# A minibinder against pyruvate formate-lyase activating enzyme

The target was an archaeal pyruvate formate-lyase activating enzyme, or possibly one domain of it.

Target sequence: MYHIVDWRLYRPDAVLVWRDEEVRRRLSWYYLVMENRAPAKYHIAARLEAPSDYIYMEDERLWRVHEELGKAFDDEWSRQRQRPDTSVISAAIPKASFLDVKVELSRRMLRRCLLCERRCGIDRSKTRGACLLNDTPRVASWFHHLGEEAPLVPSGTVFFTGCNFRCVYCQNWDISQRPDNGVEVSSRQLALIQIKLRSEGARNINWVGGEPTPNIPFIIESMRILAEKRINVPQLWNSNMYLTHEGLSLMLHVIDIWLPDFKYGNDSCALRYSIAPRYVEVVARNLLMLCRRGEDIIIRHLVLPGHVECCTKPVLKWIAENCPRALVNIMDQYHPDYLVPRYRRYADINRLVSELEMEEAYRYADKLGLVWRPVS

Starting binder: MTKQYTAKLEDEFLTVYDEDGKMIHRLPFKPDDAEEILQTMFVHLAEGNDYEVERKDNVAIVTVKEEK

Structure prediction before any mutation:
């Protein structure tokens, strides 16, 4: 409670941003959940009954059950957006629910992991994949983050270690590239962290780190615990979005607000700076799914020096053409960290972004009619 | 001291092995992307240290020269 009062003094814009009509319209679901006027998605998913024999189904059949329950979820979510009803939070949880199906499917994926488009296909109980993680989540820290976009402050942030990208400029490289700098946690501990953050005034739970995607099974399982305890808090997905269709489908019905990165406008840059093959195809596919579903989205684009024409403009144009309802954070805080100053290979981004580059990005966003100022 | 890694480009995958032969990375790729992926992977394996690469066919042996 003490920290709630303090954040309003440091981030008065986090209060005032909700007077902006575009912000209220574009983040309307998140706002209702944040204010305890609507149930977070995981409450809806926890109350959709699944076949009692789901645990015995083969993967193909269980994925079809997931698809059918996803359609039922979408119908209820549509009704909730029109007429919010928090009584769902108190409703009885069936013995087998949509959330249980998600936990089972995601746990099976730990044995042959296809959560992200690295598509390692490994048994994470036996080896680490491209994300540098086994079958146990690791947390570096968790706290009320005051540095996020204004609608998200104070953000109840959970920093996982490990990442499926190899960003040479990563400002969190000491956790993203070094997973052992985190402490192993259980799904129960993740639930307790969320409860504490929310009770102390967090407006959301912000899944970030390195990258949250490798930890999908444990994140969903923690939400099942929250549903049982009737705790209501918006779930925020802060991710590079390099998910498979399967990985994304697991999260669609439990994430209330999305904070995706759209880093690169072409695959050459994605390969050079992050080792991310098929980057534009994968990230654009996943963002398009979110946009067509009417999800609440703030897209982050970090402007890289010398890359306004090849990355920033193509990314902004794609957003304007395909996801015009998204809010866009056009970020000016690039710093040449990690490997960038260590190798001549990256000399082209071994500087800060110039004022001229940022002004060009902003003018281009304005030309396109993008809404960026409230979150940039 | 030195650490040695082996990178192989086979069956549209880049696979990296440590000195003990344990696989530590496996990444899909397109043939046209291979050189860019290898060069960036070498940098990540070296983590700011000097390194040397011996390449033959589809295999690269990376020797990282760690400073104490």
């Amino acid at each position: 409670m003490y920290h709630i009062v303090d954040w309003r003094l440091y981030r008065p814009d986090a209060v005032l941003v909700w007077r902006d009509e575009e912000v209220r319209r574009r983040l309307s679901w998140y706002y209702l959940v944040m204010e305890n006027r609507a149930p977070a998605k995981y409450h809806i998913a926890a109350r959709l009954e699944a076949p009692s024999d789901y645990i015995y189904m083969e993967d193909e059949r269980l994925w079809r059950v997931h698809e059918e329950l996803g359609k039922a979820f979408d119908d209820e979510w549509s009704r909730q957006r029109q007429r919010p009803d928090t009584s769902v939070i108190s409703a009885a949880i069936p013995k087998a629910s949509f959330l249980d199906v998600k936990v089972e499917l995601s746990r099976r994926m730990l044995r042959r992991c296809l959560l992200c488009e690295r598509r390692c296909g490994i048994d994470r109980s036996k080896t680490r994949g491209a994300c540098l993680l086994n079958d146990t989540p690791r947390v570096a820290s968790w706290f009320h983050h005051l540095g996020e976009e204004a609608p998200l402050v104070p953000s109840g942030t959970v920093f996982f270690t490990g990442c499926n990208f190899r960003c040479v400029y990563c400002q969190n490289w000491d956790i993203s590239q070094r997973p052992d700098n985190g402490v192993e946690v259980s799904s129960r501990q993740l639930a307790l962290i969320q409860i504490k953050l929310r009770s102390e005034g967090a407006r959301n739970i912000n899944w970030v780190g390195g990258e949250p995607t490798p930890n999908i099974p444990f994140i969903i399982e923690s939400m099942r615990i929250l549903a049982e305890k009737r705790i209501n808090v918006p779930q925020l997905w802060n991710s590079n979005m390099y998910l498979t269709h399967e990985g994304l489908s697991l999260m669609l019905h439990v994430i209330d607000i999305w904070l995706p990165d759209f880093k690169y406008g072409n695959d050459s840059c994605a390969l050079r700076y992050s080792i991310a093959p098929r980057y534009v195809e994968v990230v654009a596919r996943n963002l398009l799914m979110l946009c067509r579903r009417g999800e609440d989205i703030i897209i982050r684009h970090l402007v890289l020096p010398g890359h306004v024409e090849c990355c920033t403009k193509p990314v902004l144009k794609w957003i304007a053409e395909n996801c015009p309802r998204a809010l866009v954070n056009i970020m000016d805080q690039y710093h040449p960290d990690y490997l960038v100053p260590r190798y001549r290979r990256y000399a082209d981004i071994n500087r800060l972004v110039s004022e001229l580059e940022m002004e060009e990005a902003y003018r281009y966003a304005d030309k396109l009619g993008l809404v960026w100022r409230p979150v940039s | 001291m030195t650490k040695q890694y082996t990178a192989k480009l086979e069956d549209e995958f880049l696979t990296v092995y440590d000195e003990d032969g344990k696989m530590i990375h496996r990444l899909p790729f397109k043939p046209d992307d291979a050189e860019e992926i290898l060069q960036t992977m070498f940098v990540h394996l070296a983590e700011g240290n000097d390194y040397e690469v011996e390449r033959k066919d589809n295999v690269a042996i990376v020797t990282v020269k760690e400073e104490k």

Every structure and every verdict on binding here was computed, not measured.

## The binder's helix and the loop after it

The first mutant, p.Gln39Tyr, replaced a helix residue that only grazed the target's Arg345. Predicted affinity decreased. The tyrosine engaged that arginine no better, and the binder's Thr40 lost its hydrogen bond to the backbone of target Arg272. The ring may have disturbed the seating of the helix.

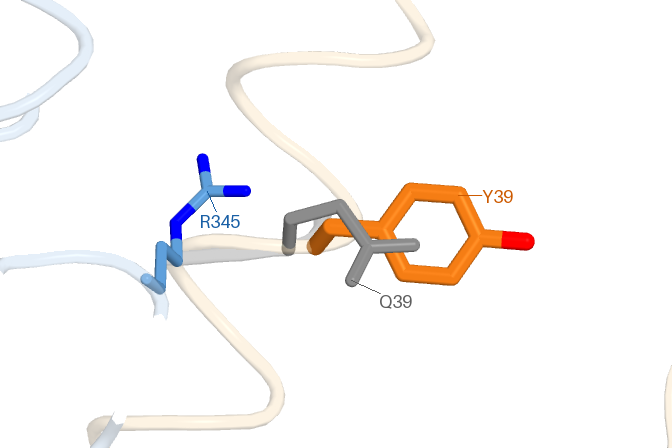
Binder mutation p.Gln39Tyr beside target Arg345, with the old side chain in gray, the new one in orange and the target in blue. These views use one predicted model apiece and draw its polar contacts as dashes; the text counts only contacts that most of the models share.

In p.Ile37Leu + p.Glu47Asn, the original helix isoleucine lay against target Leu271 and Ile275, and the loop glutamate formed a salt bridge with target Arg178. The pair ranked lower than the parent, the best design up to that point. Leucine kept both hydrophobic partners, whereas the shorter, uncharged asparagine merely brushed Arg178 and nearby residues. Loss of the charge pair was a plausible cause, though neither mutation was tested alone.

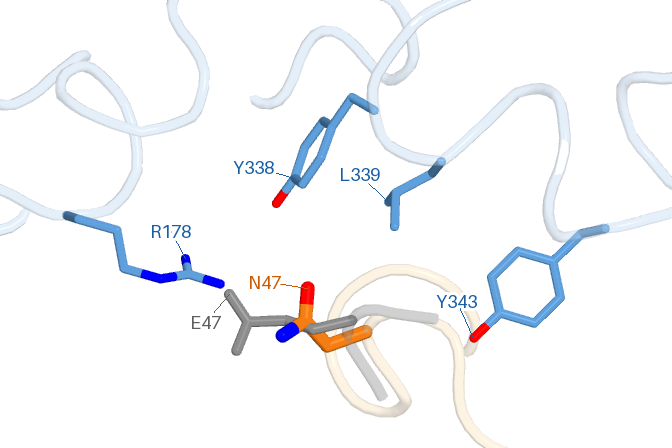
Binder mutation p.Glu47Asn with target Arg178, Tyr338, Leu339 and Tyr343.

The mutant p.Gln39Phe returned to the glutamine at the fringe of target Arg345, and was predicted to be deleterious. Phenylalanine also made only glancing contact. The binder lost Glu36's salt bridge and Thr40's hydrogen bond to target Arg272, along with Val43's packing against target Tyr346. Both aromatic replacements thus cost the same hydrogen bond, suggesting that a ring here unsettled its neighbors.

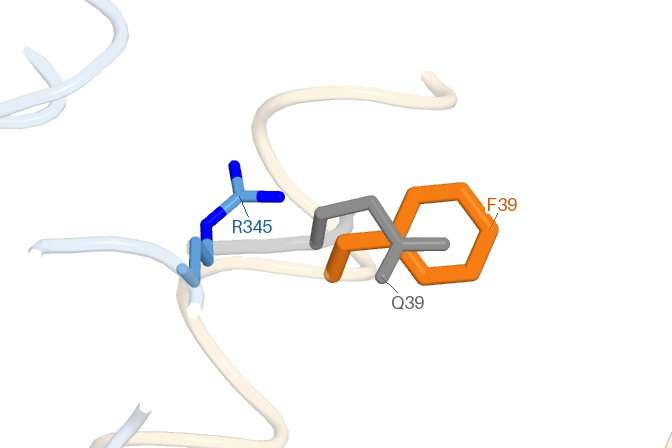
Binder mutation p.Gln39Phe beside target Arg345.

Earlier in the helix, p.Asp33Leu removed an aspartate that rested on target Leu271. It came out behind in the prediction. Leucine met the same partner, and binder Glu47 gained a hydrogen bond to target Tyr338, so the contacts did not explain the result. Aspartate often stabilizes the start of a helix, which may have mattered.

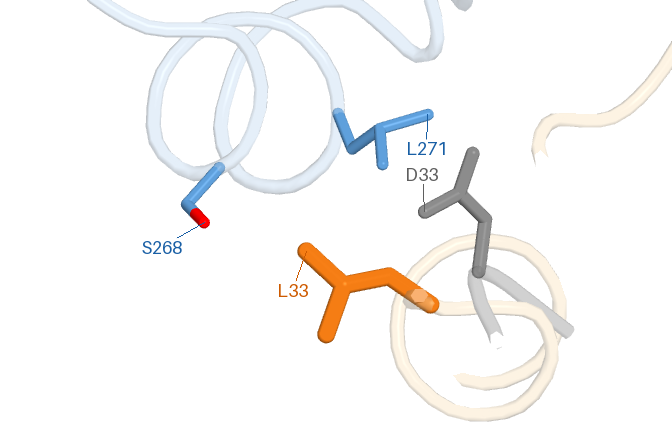
Binder mutation p.Asp33Leu with target Ser268 and Leu271.

## Around the target's Arg166

On the binder's third strand, p.His25Tyr replaced a histidine hydrogen-bonded to target Arg166. The mutation was predicted to be neutral and was not kept. Tyrosine gave up the bond and settled against target Gly129 and Leu132, apparently an even trade.

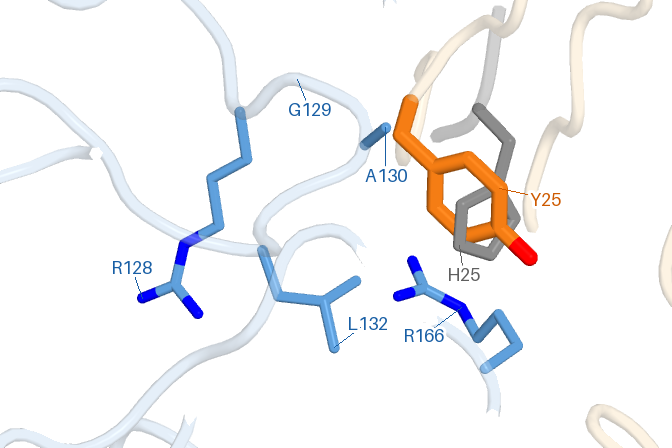
Binder mutation p.His25Tyr with target Arg128, Gly129, Ala130, Leu132 and Arg166.

The mutant p.His44Gln altered a helix residue that hydrogen-bonded to the backbone of target Arg166 and nestled among that residue, Val168, Tyr338 and Leu339. It ranked lower. Glutamine preserved the bond but exchanged Tyr338 for target Ile275. The binder gained contacts from Met23 through His25, while Glu36 and Ile37 lost packing. The flat histidine ring probably fitted this site in a way that a flexible amide could not.

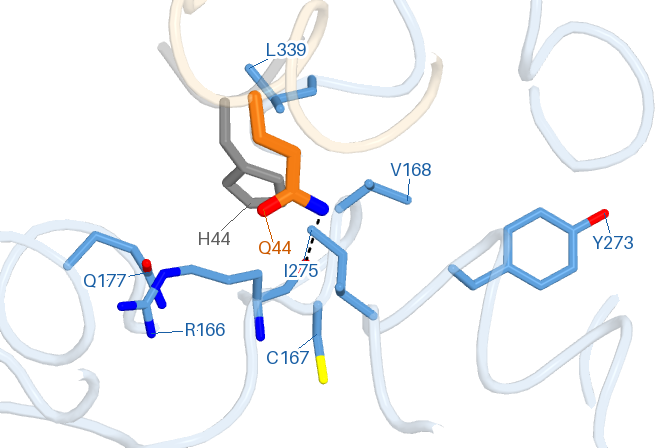
Binder mutation p.His44Gln among target residues including Arg166, Val168, Ile275 and Leu339.

Two third-strand residues changed in p.Ile24Val + p.Leu27Phe. The isoleucine had scarcely reached target Gly129, and the leucine had leaned on target Arg118. Predicted affinity increased, and this mutant became the parent. Val24 only skimmed target Leu132, but Phe27 kept Arg118 and added target Ala130 and Arg166. Aromatic rings pack well against arginines, making Phe27 the likelier contributor, although the mutations were never separated. The gain came despite loss of the salt bridge between binder Glu36 and target Arg272.

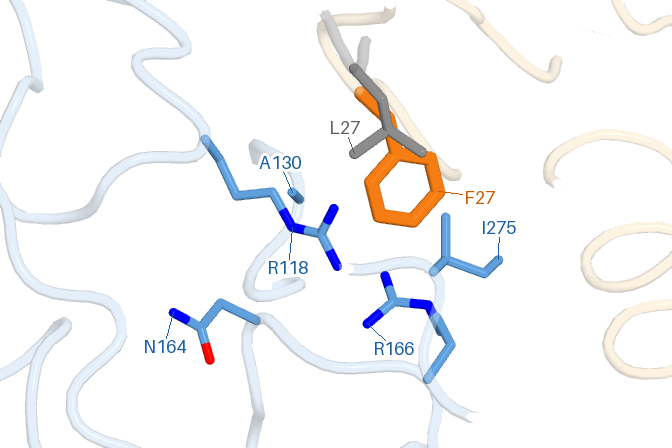
Binder mutation p.Leu27Phe with target Arg118, Ala130, Asn164, Arg166 and Ile275.

## The contact face and its supporting strands and loops

The mutation p.Ala60Ile enlarged a fifth-strand residue that had no lasting contact with the target. It was predicted to be beneficial and was carried forward. Isoleucine also stayed off the target, but binder Phe27 now reached target Ile275, while binder Lys30 left target Arg278. The larger side chain may have filled out the binder's own fold and adjusted its contact face.

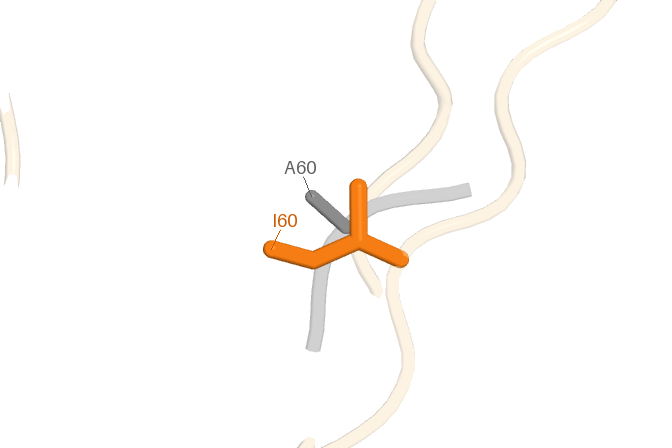
Binder mutation p.Ala60Ile, with no target residue close enough to draw.

Next came p.His44Asn + p.Val53Pro. In this parent, the histidine hydrogen-bonded to target Tyr338 and the Arg166 backbone, and packed against both residues and Leu339; the fourth-strand valine had no stable target partner. The combination was expected to hurt binding. Asparagine retained only packing against Arg166, and proline stayed off the target. Although binder Glu47 picked up a bond to Tyr338, the shortened reach at position 44 seemed the likely problem. This mutant alone could not establish that.

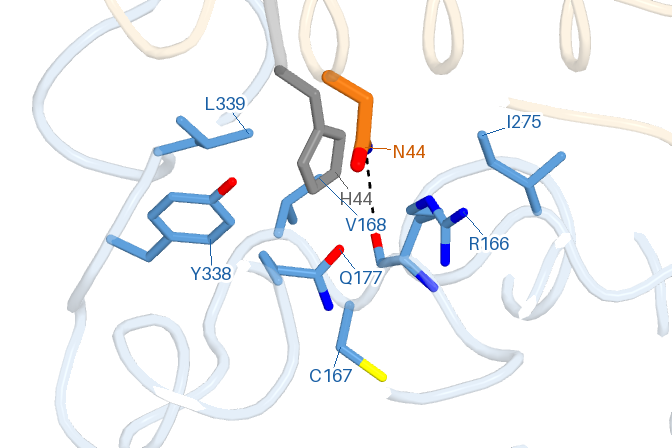
Binder mutation p.His44Asn among target residues including Arg166, Val168, Tyr338 and Leu339.

With p.Phe29Tyr, a hydroxyl was added to a loop residue lacking any persistent target contact. The mutant came out ahead in the prediction and became the parent. Tyrosine found no target partner either, leaving the gain unexplained by contacts; a more polar ring may have suited the loop.

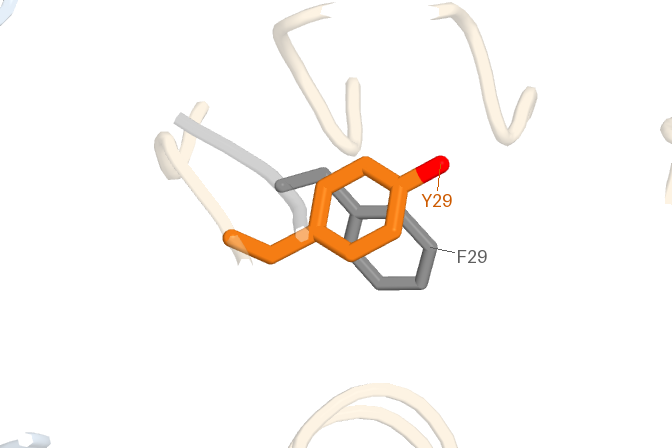
Binder mutation p.Phe29Tyr, with no target residue near enough to show.

In the loop after the helix, p.Asn49Val replaced a residue whose backbone hydrogen-bonded to target Tyr343. Predicted affinity decreased sharply. The bond survived and binder Val43 gained packing against target Leu339, so the contacts offered no explanation. Asparagine readily adopts turn conformations that are unfavorable for branched valine, and the loop may have been strained.

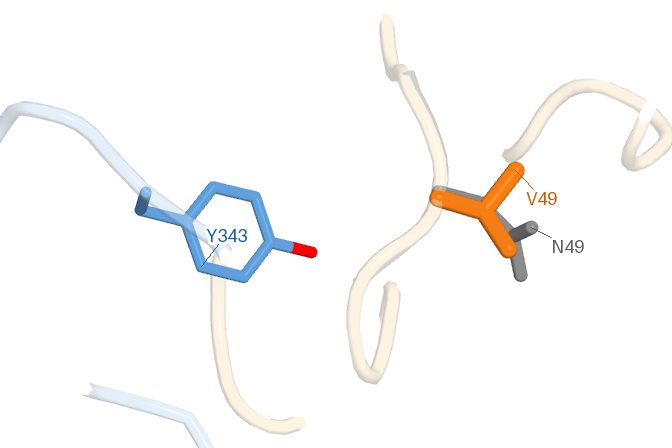
Binder mutation p.Asn49Val beside target Tyr343.

The mutant p.Phe27Trp enlarged the ring lying among target Arg118, Ala130, Arg166 and Ile275. It ranked far lower than the parent. Tryptophan kept all but Ala130, and binder His44 gained contact with target Val168, but binder Phe13 and Pro28 both lost target Cys120. The double ring was probably too large and displaced the neighboring strands.

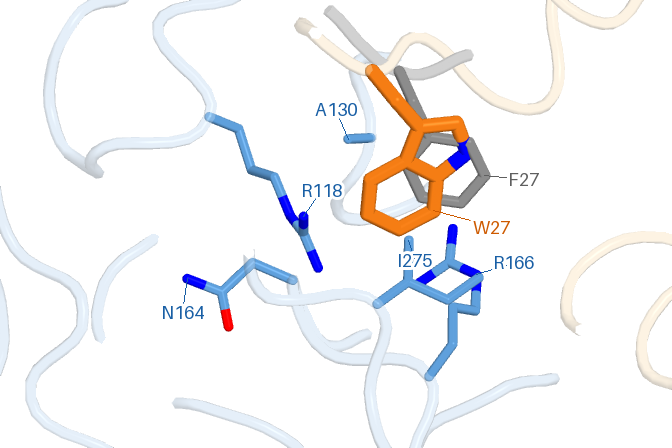
Binder mutation p.Phe27Trp with target Arg118, Ala130, Asn164, Arg166 and Ile275.

The mutation p.Asp50Glu lengthened a loop residue that made no sustained contact with the target. It was predicted to be deleterious. Glutamate made none either, so the interface gave no clear reason. As at position 49, the loop may have depended on the original residue's geometry.

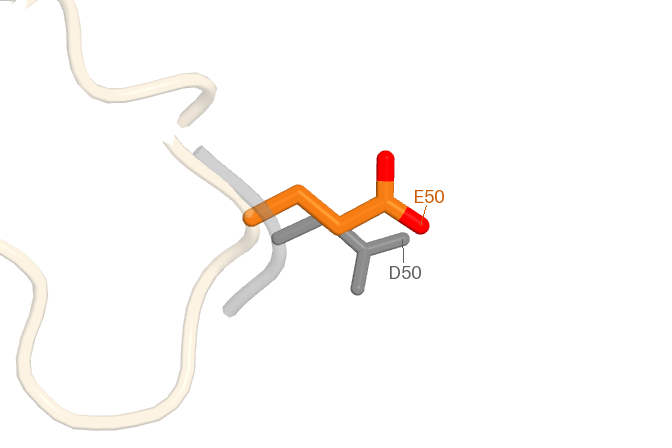
Binder mutation p.Asp50Glu, with no target residue within drawing range.

Then p.Val53Pro was tried alone, again replacing a valine with no regular target partner. Predicted affinity increased, and the proline was kept. It formed no lasting target contact, but may have stiffened the backbone in a useful shape. The result pointed to p.His44Asn as the liability in the earlier pair, although the parent had since acquired Tyr29.

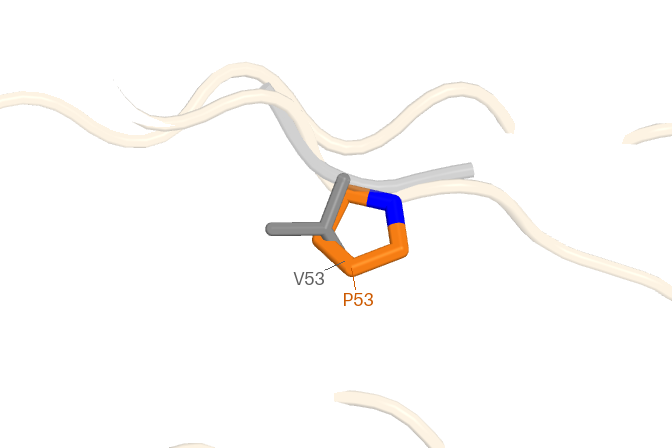
Binder mutation p.Val53Pro, with no target residue close enough to appear.

On the first strand, p.Gln4Glu placed a negative charge at a position that did not consistently touch the target. The mutant came out behind in the prediction. Glutamate gained no target partner, and binder Arg26 lost its hydrogen bond to target Thr127, which suggested an indirect effect through the sheet.

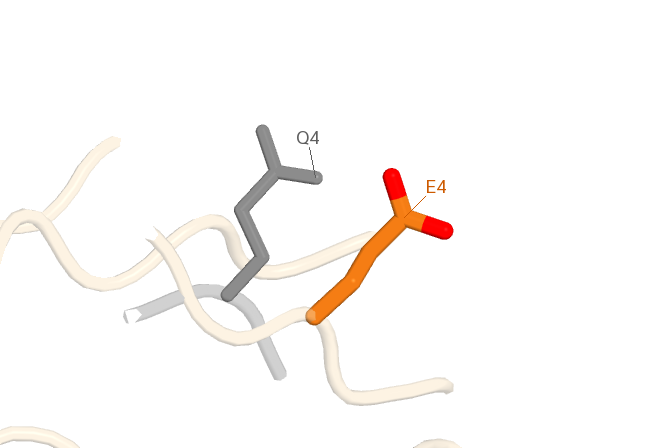
Binder mutation p.Gln4Glu, with no target residue near enough to draw.

## The whole interface

The best design carried p.Ile24Val + p.Leu27Phe + p.Phe29Tyr + p.Val53Pro + p.Ala60Ile. It ranked far higher than the starting binder, and its interface was predicted with confidence.

Final binder: MTKQYTAKLEDEFLTVYDEDGKMVHRFPYKPDDAEEILQTMFVHLAEGNDYEPERKDNVIIVTVKEEK

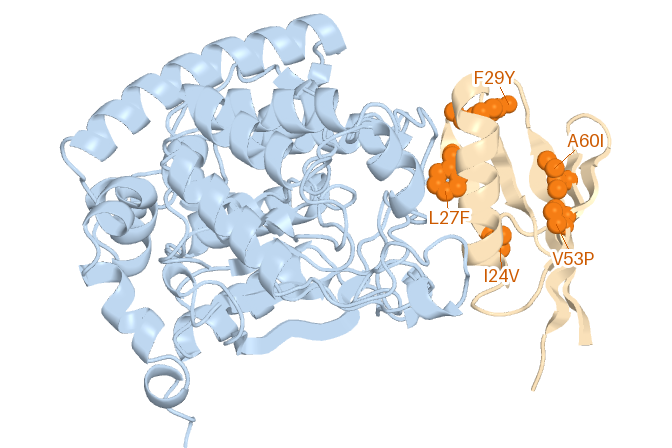
The final complex, with the target in pale blue, the binder in pale orange and the side chains that differ from the start as orange spheres.

The predictions favored a binder that met this arginine-rich surface with a strand, a helix and a loop. On the strand, they favored phenylalanine at position 27, large enough to span target Arg118 and Arg166 without the bulk of tryptophan. Beside it, binder Arg26 hydrogen-bonded to the target loop from Thr127 to Ala130, and position 25 accepted histidine or tyrosine.

On the helix, the favored design placed hydrophobic Ile37 against target Leu271 and Ile275, and Val43 against target Leu339, Tyr343 and Tyr346. Binder Thr40 supplied hydrogen bonds, and His44 combined them with ring packing. Acidic residues at binder positions 36 and 47 paired with target Arg345 and Arg178, respectively, while the loop backbone from 47 to 49 held target Tyr343.

The predictions disfavored tryptophan at binder position 27, leucine at 33, aromatic rings at 39, amides at 44, valine at 49 and glutamate at 4 or 50. They rewarded Tyr29, Pro53 and Ile60, none of which steadily touched the target, suggesting that the fold supporting the contact face mattered too.